Editing a minibinder against a Lysobacter enzymogenes glycosyltransferase

The target is a glycosyltransferase from Lysobacter enzymogenes, possibly a single domain of it.

Target sequence: MSKIDVHMLVLGTERPDWKAQAIASIPTDICTLRIVDGIPGHIGQARVRAYKLGDAEFVSSLDPDDWVEPSTFELCLDFLERHPRCPGVVSLEIVHDYFKRRTYMTRNKHGLKVYRRKWLETRYFEMEDDPAVSTGIKTSSRPEVLQLPVMGLHWRKYPSDAFLLRKRFGLHADHPTEVDLLKK

Starting binder sequence: MDWENLSESQKRYFELYKAWAVLVQKFLKYVKDPFDPEGIKLDKAINKLFDEAQKIYNEVFIDDDE

Predicted structure:
Amino acid sequence: MSKIDVHMLVLGTERPDWKAQAIASIPTDICTLRIVDGIPGHIGQARVRAYKLGDAEFVSSLDPDDWVEPSTFELCLDFLERHPRCPGVVSLEIVHDYFKRRTYMTRNKHGLKVYRRKWLETRYFEMEDDPAVSTGIKTSSRPEVLQLPVMGLHWRKYPSDAFLLRKRFGLHADHPTEVDLLKK
Amino acid sequence: MDWENLSESQKRYFELYKAWAVLVQKFLKYVKDPFDPEGIKLDKAINKLFDEAQKIYNEVFIDDDE
């Protein structure tokens, strides 16, 4: 029986090679992957519904355009098992920034998120969608969710449909605007 | 092998990375309670090293003027 239920929201427009890389990065000995249809314009609602699937003690998500460094899920799980009062953790991340044409690391609490299922159930309203919000960063930014110095999540930062919707509603601080994307 | 060819800032980056890695192992393996003052202090030290290293990395290894 797996210890972590991991969901992946798909819209049917994903690059197959990126999705394959994402899936391959999930360790099947401790995770059960559930590929779940997203809801265009309502990604947060879809994510909450996906988090409810399964019965594992821990829950996580991985988008089909991202991937995870080896050992990241395992180190997050080990930490949570050692510290029962910790409700969730978030890894470091490597940003593959298509706007700046750079790769860099951050600790902005946007990395791989692993939560205790029972704690996360009390937070669904923070994640449920208005038309644009799907990142879960409000929940992962809570002070009781620890950022672990574990590398981490590979995040592709590019003009995806979801990114552009979130940006229009001002939900990503420090992200380039559409005007910035038009500069050379 | 190419250590003597690195600039002083490049060497500083790798020294910060090494120091960071030592504290990370301490935090992940030996912290008794990450919410106690000692755990918080260690987390802050790790984050300070991370931030300093990333600042140097952005200045030294990423060249935008070409």

Every structure and outcome here is a computer prediction, and none comes from a laboratory measurement.

Trial 1. The binder edits are I to L at position 46, in helix 2, and I to P at position 62, in the tail after that helix. I46 rests on the target's P149, and I62 on its R102. With these edits, predicted affinity falls sharply. The variant has no reliable placement, so its contacts are unknown. Proline restricts the backbone and may pull the tail from R102, though the reshaped side chain at 46 could also be responsible.

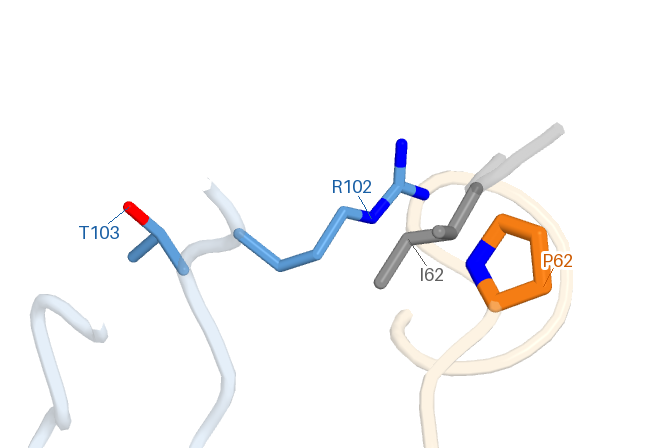
I to P at binder position 62 near target R102 and T103, with the old side chain gray, the new one orange and target residues blue. In every panel, a dashed line is a polar contact in that particular model; the description keeps to bonds found in a majority of the models.

Trial 2. The edits are V to I at position 24, in helix 1, and I to W at position 46. Both original residues lie against the target's P149. The predicted consequence is much worse binding. No dependable complex emerges. Both replacements add bulk around the same proline, so crowding is a plausible cause.

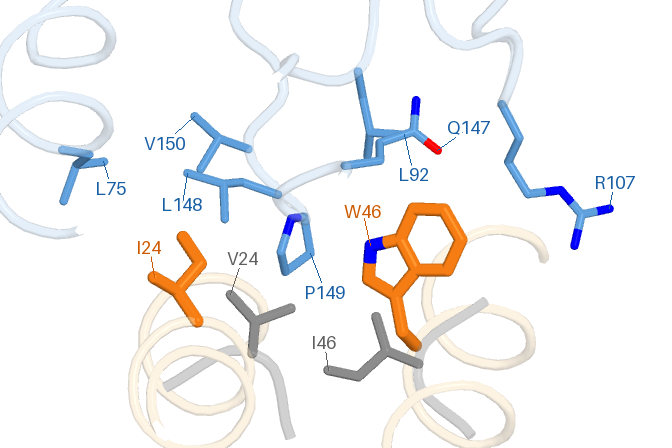
I to W at position 46 and V to I at position 24, with target residues including Q147, L148, P149 and V150.

Trial 3. The edits are A to Q at position 21, in helix 1, and I to L at position 62. A21 has no lasting target contact, while I62 touches the target's R102. Predicted affinity improves over the starting design, and both edits are carried forward. Q21 also makes no lasting contact, and L62 still meets R102, whose long carbon stem can suit a nonpolar neighbor. The contacts do not explain the gain.

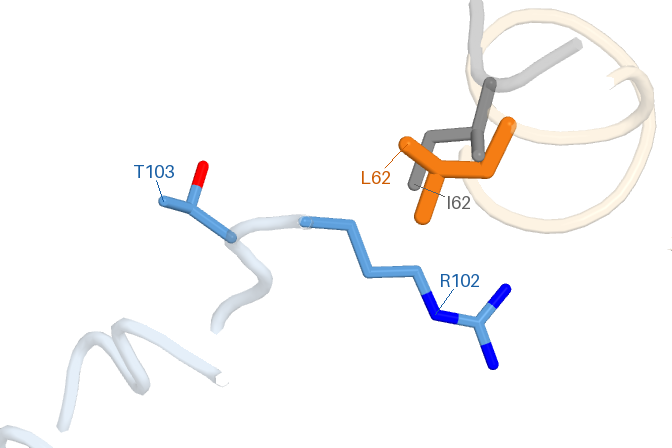
I to L at position 62, beside target R102 and T103.

Trial 4. The edits are Y to R at position 17, in helix 1, and D to A at position 65, in the tail. Y17 has no persistent target contact, and D65 grazes the target's K100, R101 and R102. With this pair, modelled affinity drops far below that of the best design so far. The binder's position becomes uncertain. Removing an acid and adding a base may both be unfavorable for a binder that approaches this positively charged stretch.

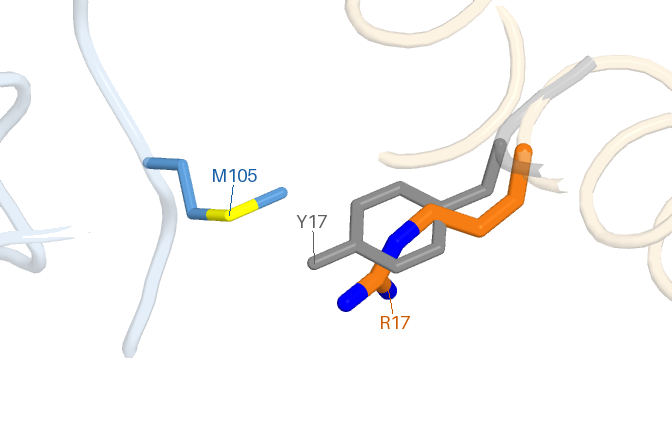
Y to R at position 17 near target M105, with the variant overlaid on the earlier design's pose.

Trial 5. The edits, both in helix 1, are W to Q at position 20 and K to Y at position 29. W20 lies on the target's L92 and P149, and the backbone of K29 hydrogen-bonds to its R82. Binding is predicted to worsen greatly. Q20 holds no consistent contact, and Y29 only brushes the target's L75, D78 and R82. A flexible polar amide probably cannot replace tryptophan's broad ring on a nonpolar patch, although the lost hydrogen bond may matter too.

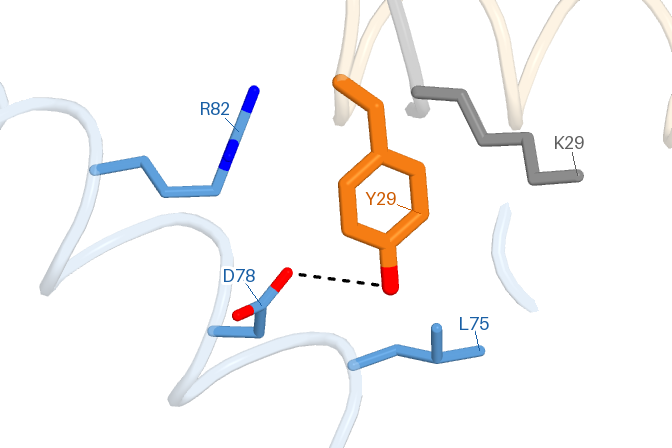
K to Y at position 29, with target L75, D78 and R82.

Trial 6. The edits are D to Y at position 33, in the loop between the helices, and Y to D at position 57, in helix 2. D33 forms a salt bridge with the target's R85. Y57 hydrogen-bonds to the backbone of the target's T103 and leans on Y104. Expected affinity is greatly diminished against the best design so far. No trustworthy arrangement is found. Tyrosine cannot supply the charge for R85, and aspartate is probably too short to reach the target's strand as Y57 does.

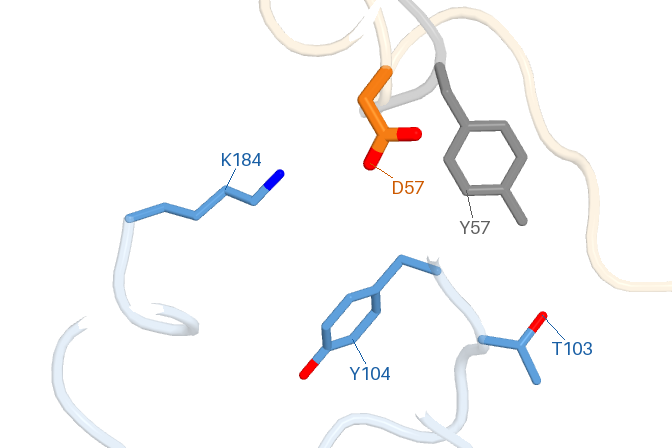
Y to D at position 57, overlaid on the earlier design's pose, with target T103, Y104 and K184.

Trial 7. The edits are L to V at position 28, in helix 1, and N to V at position 47, in helix 2. L28 touches the target's V150 and makes a backbone hydrogen bond to R82, while N47 lies against the target's R107. With the two valines, computed affinity falls steeply. The complex is too uncertain to read. Valine has less reach than leucine and is less favorable in a helix, and at 47 it removes a polar group beside an arginine. Either edit could account for the loss.

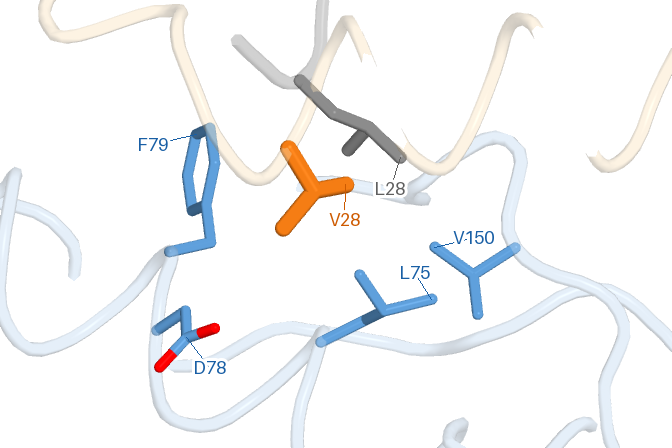
L to V at position 28, among target L75, D78, F79 and V150.

Trial 8. The edits are V to S at position 24 and D to N at position 43, in helix 2. V24 sits on the target's P149, and D43 lightly touches its Q147. The prediction is that binding improves, and this variant becomes the best design so far. S24 keeps the contact with P149, and N43 still only skims Q147. Elsewhere, the binder's L28 gains contact with the target's P149, and its V31 with the target's F79. A smaller residue at 24 may let helix 1 settle closer, but removing the charge at 43 could also contribute.

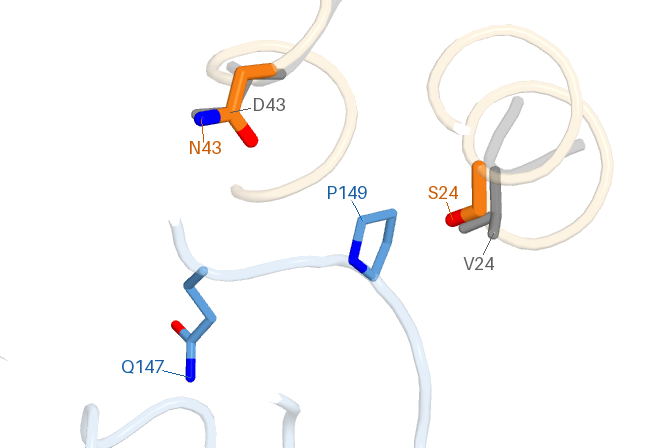
V to S at position 24 and D to N at position 43, with target Q147 and P149.

Trial 9. The edits, both in the loop between the helices, are P to N at position 34 and F to I at position 35. P34 nestles against the target's F79, H83 and L146, and F35 against its R85, C86 and L146. Predicted affinity ends far below that of the best design so far. The variant cannot be placed with confidence. The loop loses both a rigid ring and an aromatic one, which probably costs it shape as well as nonpolar contact.

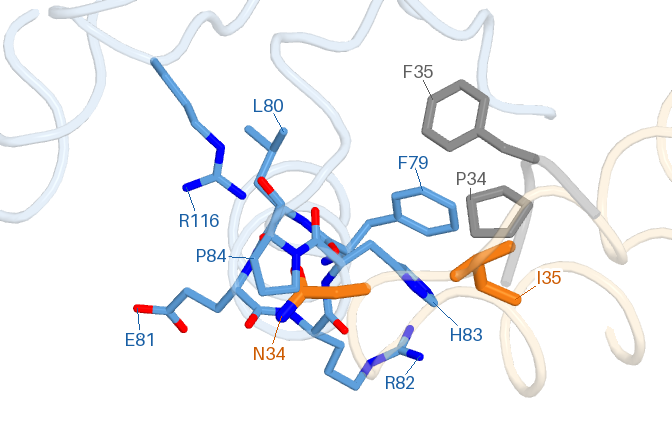
F to I at position 35 and P to N at position 34, overlaid on the earlier design's pose, with target residues including F79, R82, H83 and P84.

Trial 10. The edits are L to Y at position 28 and D to E at position 33. L28 now touches the target's L148, P149 and V150 and keeps its backbone bond to R82, while D33 pairs with the target's R85. With these edits, predicted affinity falls a long way. The new contacts are unresolved. Tyrosine may be too large for leucine's space, and glutamate, although still negative, may carry its charge too far out.

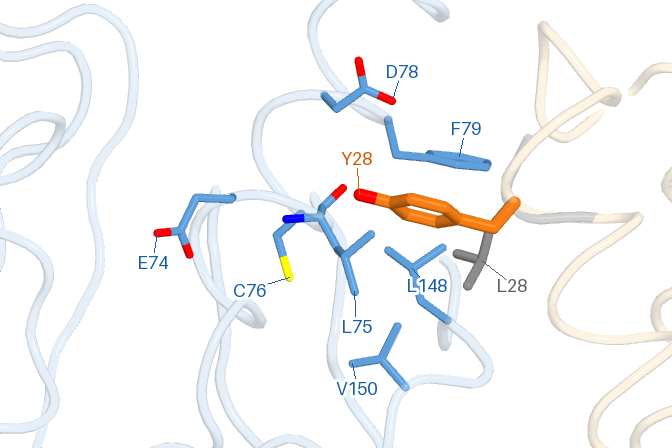
L to Y at position 28, overlaid on the earlier design's pose, with target residues including L75, F79, L148 and V150.

Trial 11. The edits are S to L at position 24 and Q to N at position 54, in helix 2. S24 meets the target's P149, and Q54 lies along its M105. Modelled binding becomes much worse. No convincing binding mode appears. Like isoleucine in trial 2, leucine may overfill the space at 24, where valine and serine fit. The shorter asparagine might also fall short of M105.

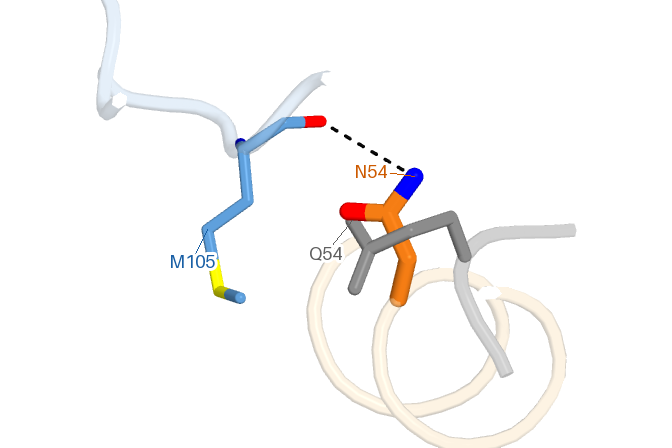
Q to N at position 54, beside target M105.

Trial 12. The edits are D to E at position 33 and F to Y at position 50, in helix 2. D33 bridges to the target's R85, and F50 covers its L92, M105, T106 and R107. Computed affinity is sharply reduced from the best design so far. The binder has no dependable orientation. Tyrosine's hydroxyl may be hard to accommodate on this partly nonpolar surface. However, the glutamate also appears in trial 10 and could explain both losses.

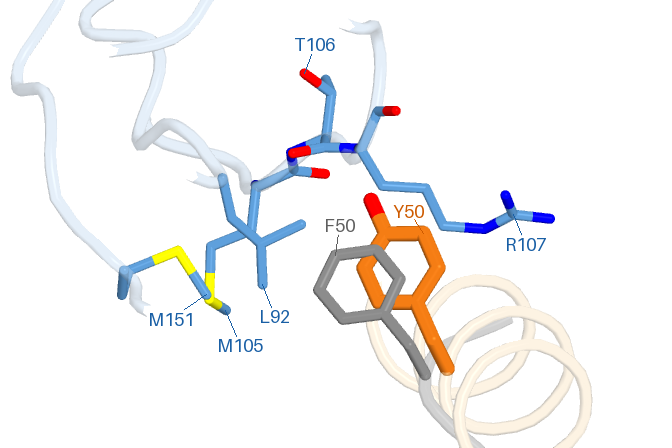
F to Y at position 50, overlaid on the earlier design's pose, with target L92, M105, T106, R107 and M151.

Trial 13. The edits are F to V at position 27, in helix 1, and D to Q at position 63, in the tail. F27 contacts the target's F79 and P149, while D63 only grazes its R102. With this pair, expected affinity drops heavily. The docking is uncertain. Valine is probably too small to span F79 and P149, and the tail also gives up a negative charge near an arginine.

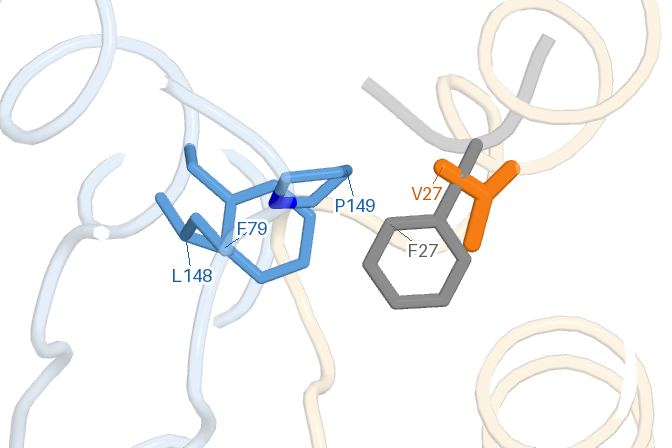
F to V at position 27, overlaid on the earlier design's pose, with target F79, L148 and P149.

Trial 14. The edits are F to Q at position 35 and Q to F at position 54. F35 rests against the target's R85, C86 and L146, and Q54 against its M105. The predicted effect is far weaker binding. No reliable interface can be read. As in trial 9, losing the aromatic ring at 35 is a likely cost. Phenylalanine often suits a methionine neighbor, but any benefit or harm at 54 cannot be separated out.

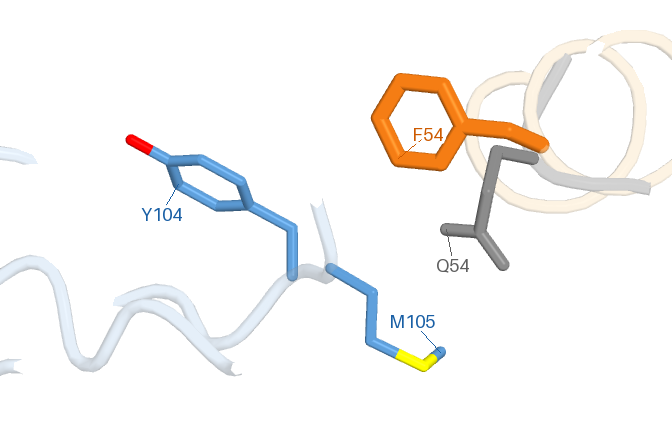
Q to F at position 54, overlaid on the earlier design's pose, with target Y104 and M105.

Trial 15. The edits are L to Q at position 28 and F to E at position 50. L28 lies on the target's L148 to V150, and F50 on its L92 and M105 to R107. Predicted affinity is greatly diminished relative to the best design so far. The placement is again unreliable. Both edits put polar groups where nonpolar side chains meet the target, and burying them probably costs more than any attraction between glutamate and R107 repays.

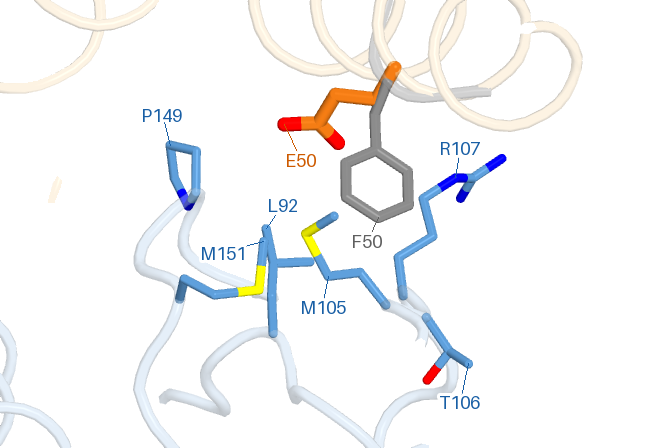
F to E at position 50, overlaid on the earlier design's pose, with target residues including L92, M105, R107 and P149.

Trial 16. The edits are Y to F at position 13, in helix 1, and F to S at position 50. Y13 brushes the target's M105, and F50 spreads over its L92, M105, T106 and R107. With these edits, predicted affinity falls, though less steeply than in the other losses. F13 has no lasting contact, and S50 only skims M105 and R107. The binder's W20 gains contact with the target's M151, and its Q54 hydrogen-bonds to the backbone of M105. Serine probably leaves a gap that these adjustments only partly offset.

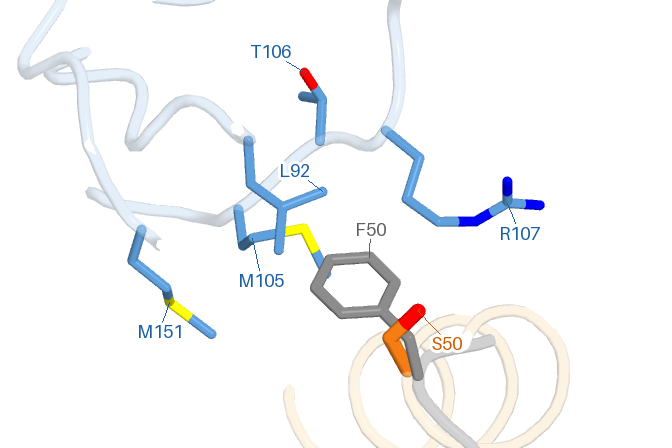
F to S at position 50, with target L92, M105, T106, R107 and M151.

The best design overall comes from trial 8. It carries A to Q at position 21, V to S at position 24, D to N at position 43 and I to L at position 62. It is predicted to bind far better than the starting design, with a confidently modelled interface.

Final binder sequence: MDWENLSESQKRYFELYKAWQVLSQKFLKYVKDPFDPEGIKLNKAINKLFDEAQKIYNEVFLDDDE

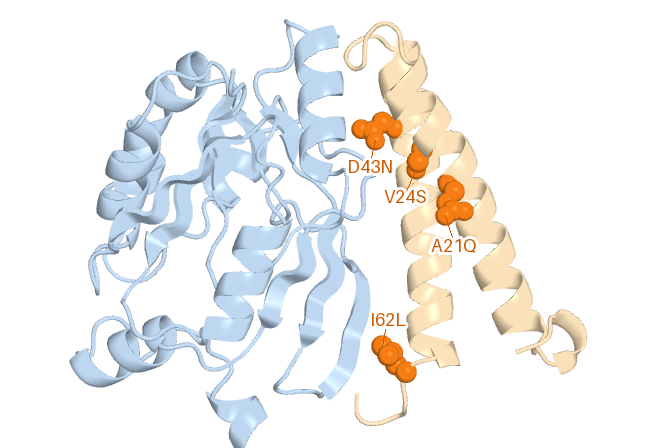
The final complex, with the target pale blue, the binder pale orange and the side chains that differ from the start as orange spheres.

Because every trial pairs its edits, the preference at any single position is an inference. The predictions favor nonpolar cover around the target's P149, supplied by the binder's W20, F27, L28 and I46, with a small side chain at 24. They favor phenylalanine at binder position 50 over the target's L92 and M105 to R107, glutamine at 54 beside M105, and tyrosine at 57 reaching T103 and Y104. In the binder's central loop, V31, P34 and F35 provide nonpolar contact with the patch around the target's F79 and L146.

Around this core, the predictions favor acids facing the target's arginines: the binder's D33 with R85, D51 with R107, and D65 with R102, which L62 also touches. They weigh against extra bulk at binder positions 24 and 46, polar replacements for the large nonpolar residues, proline at 62, and loss of acidic residues from the tail. Even conservative swaps, such as D to E at position 33, call for caution.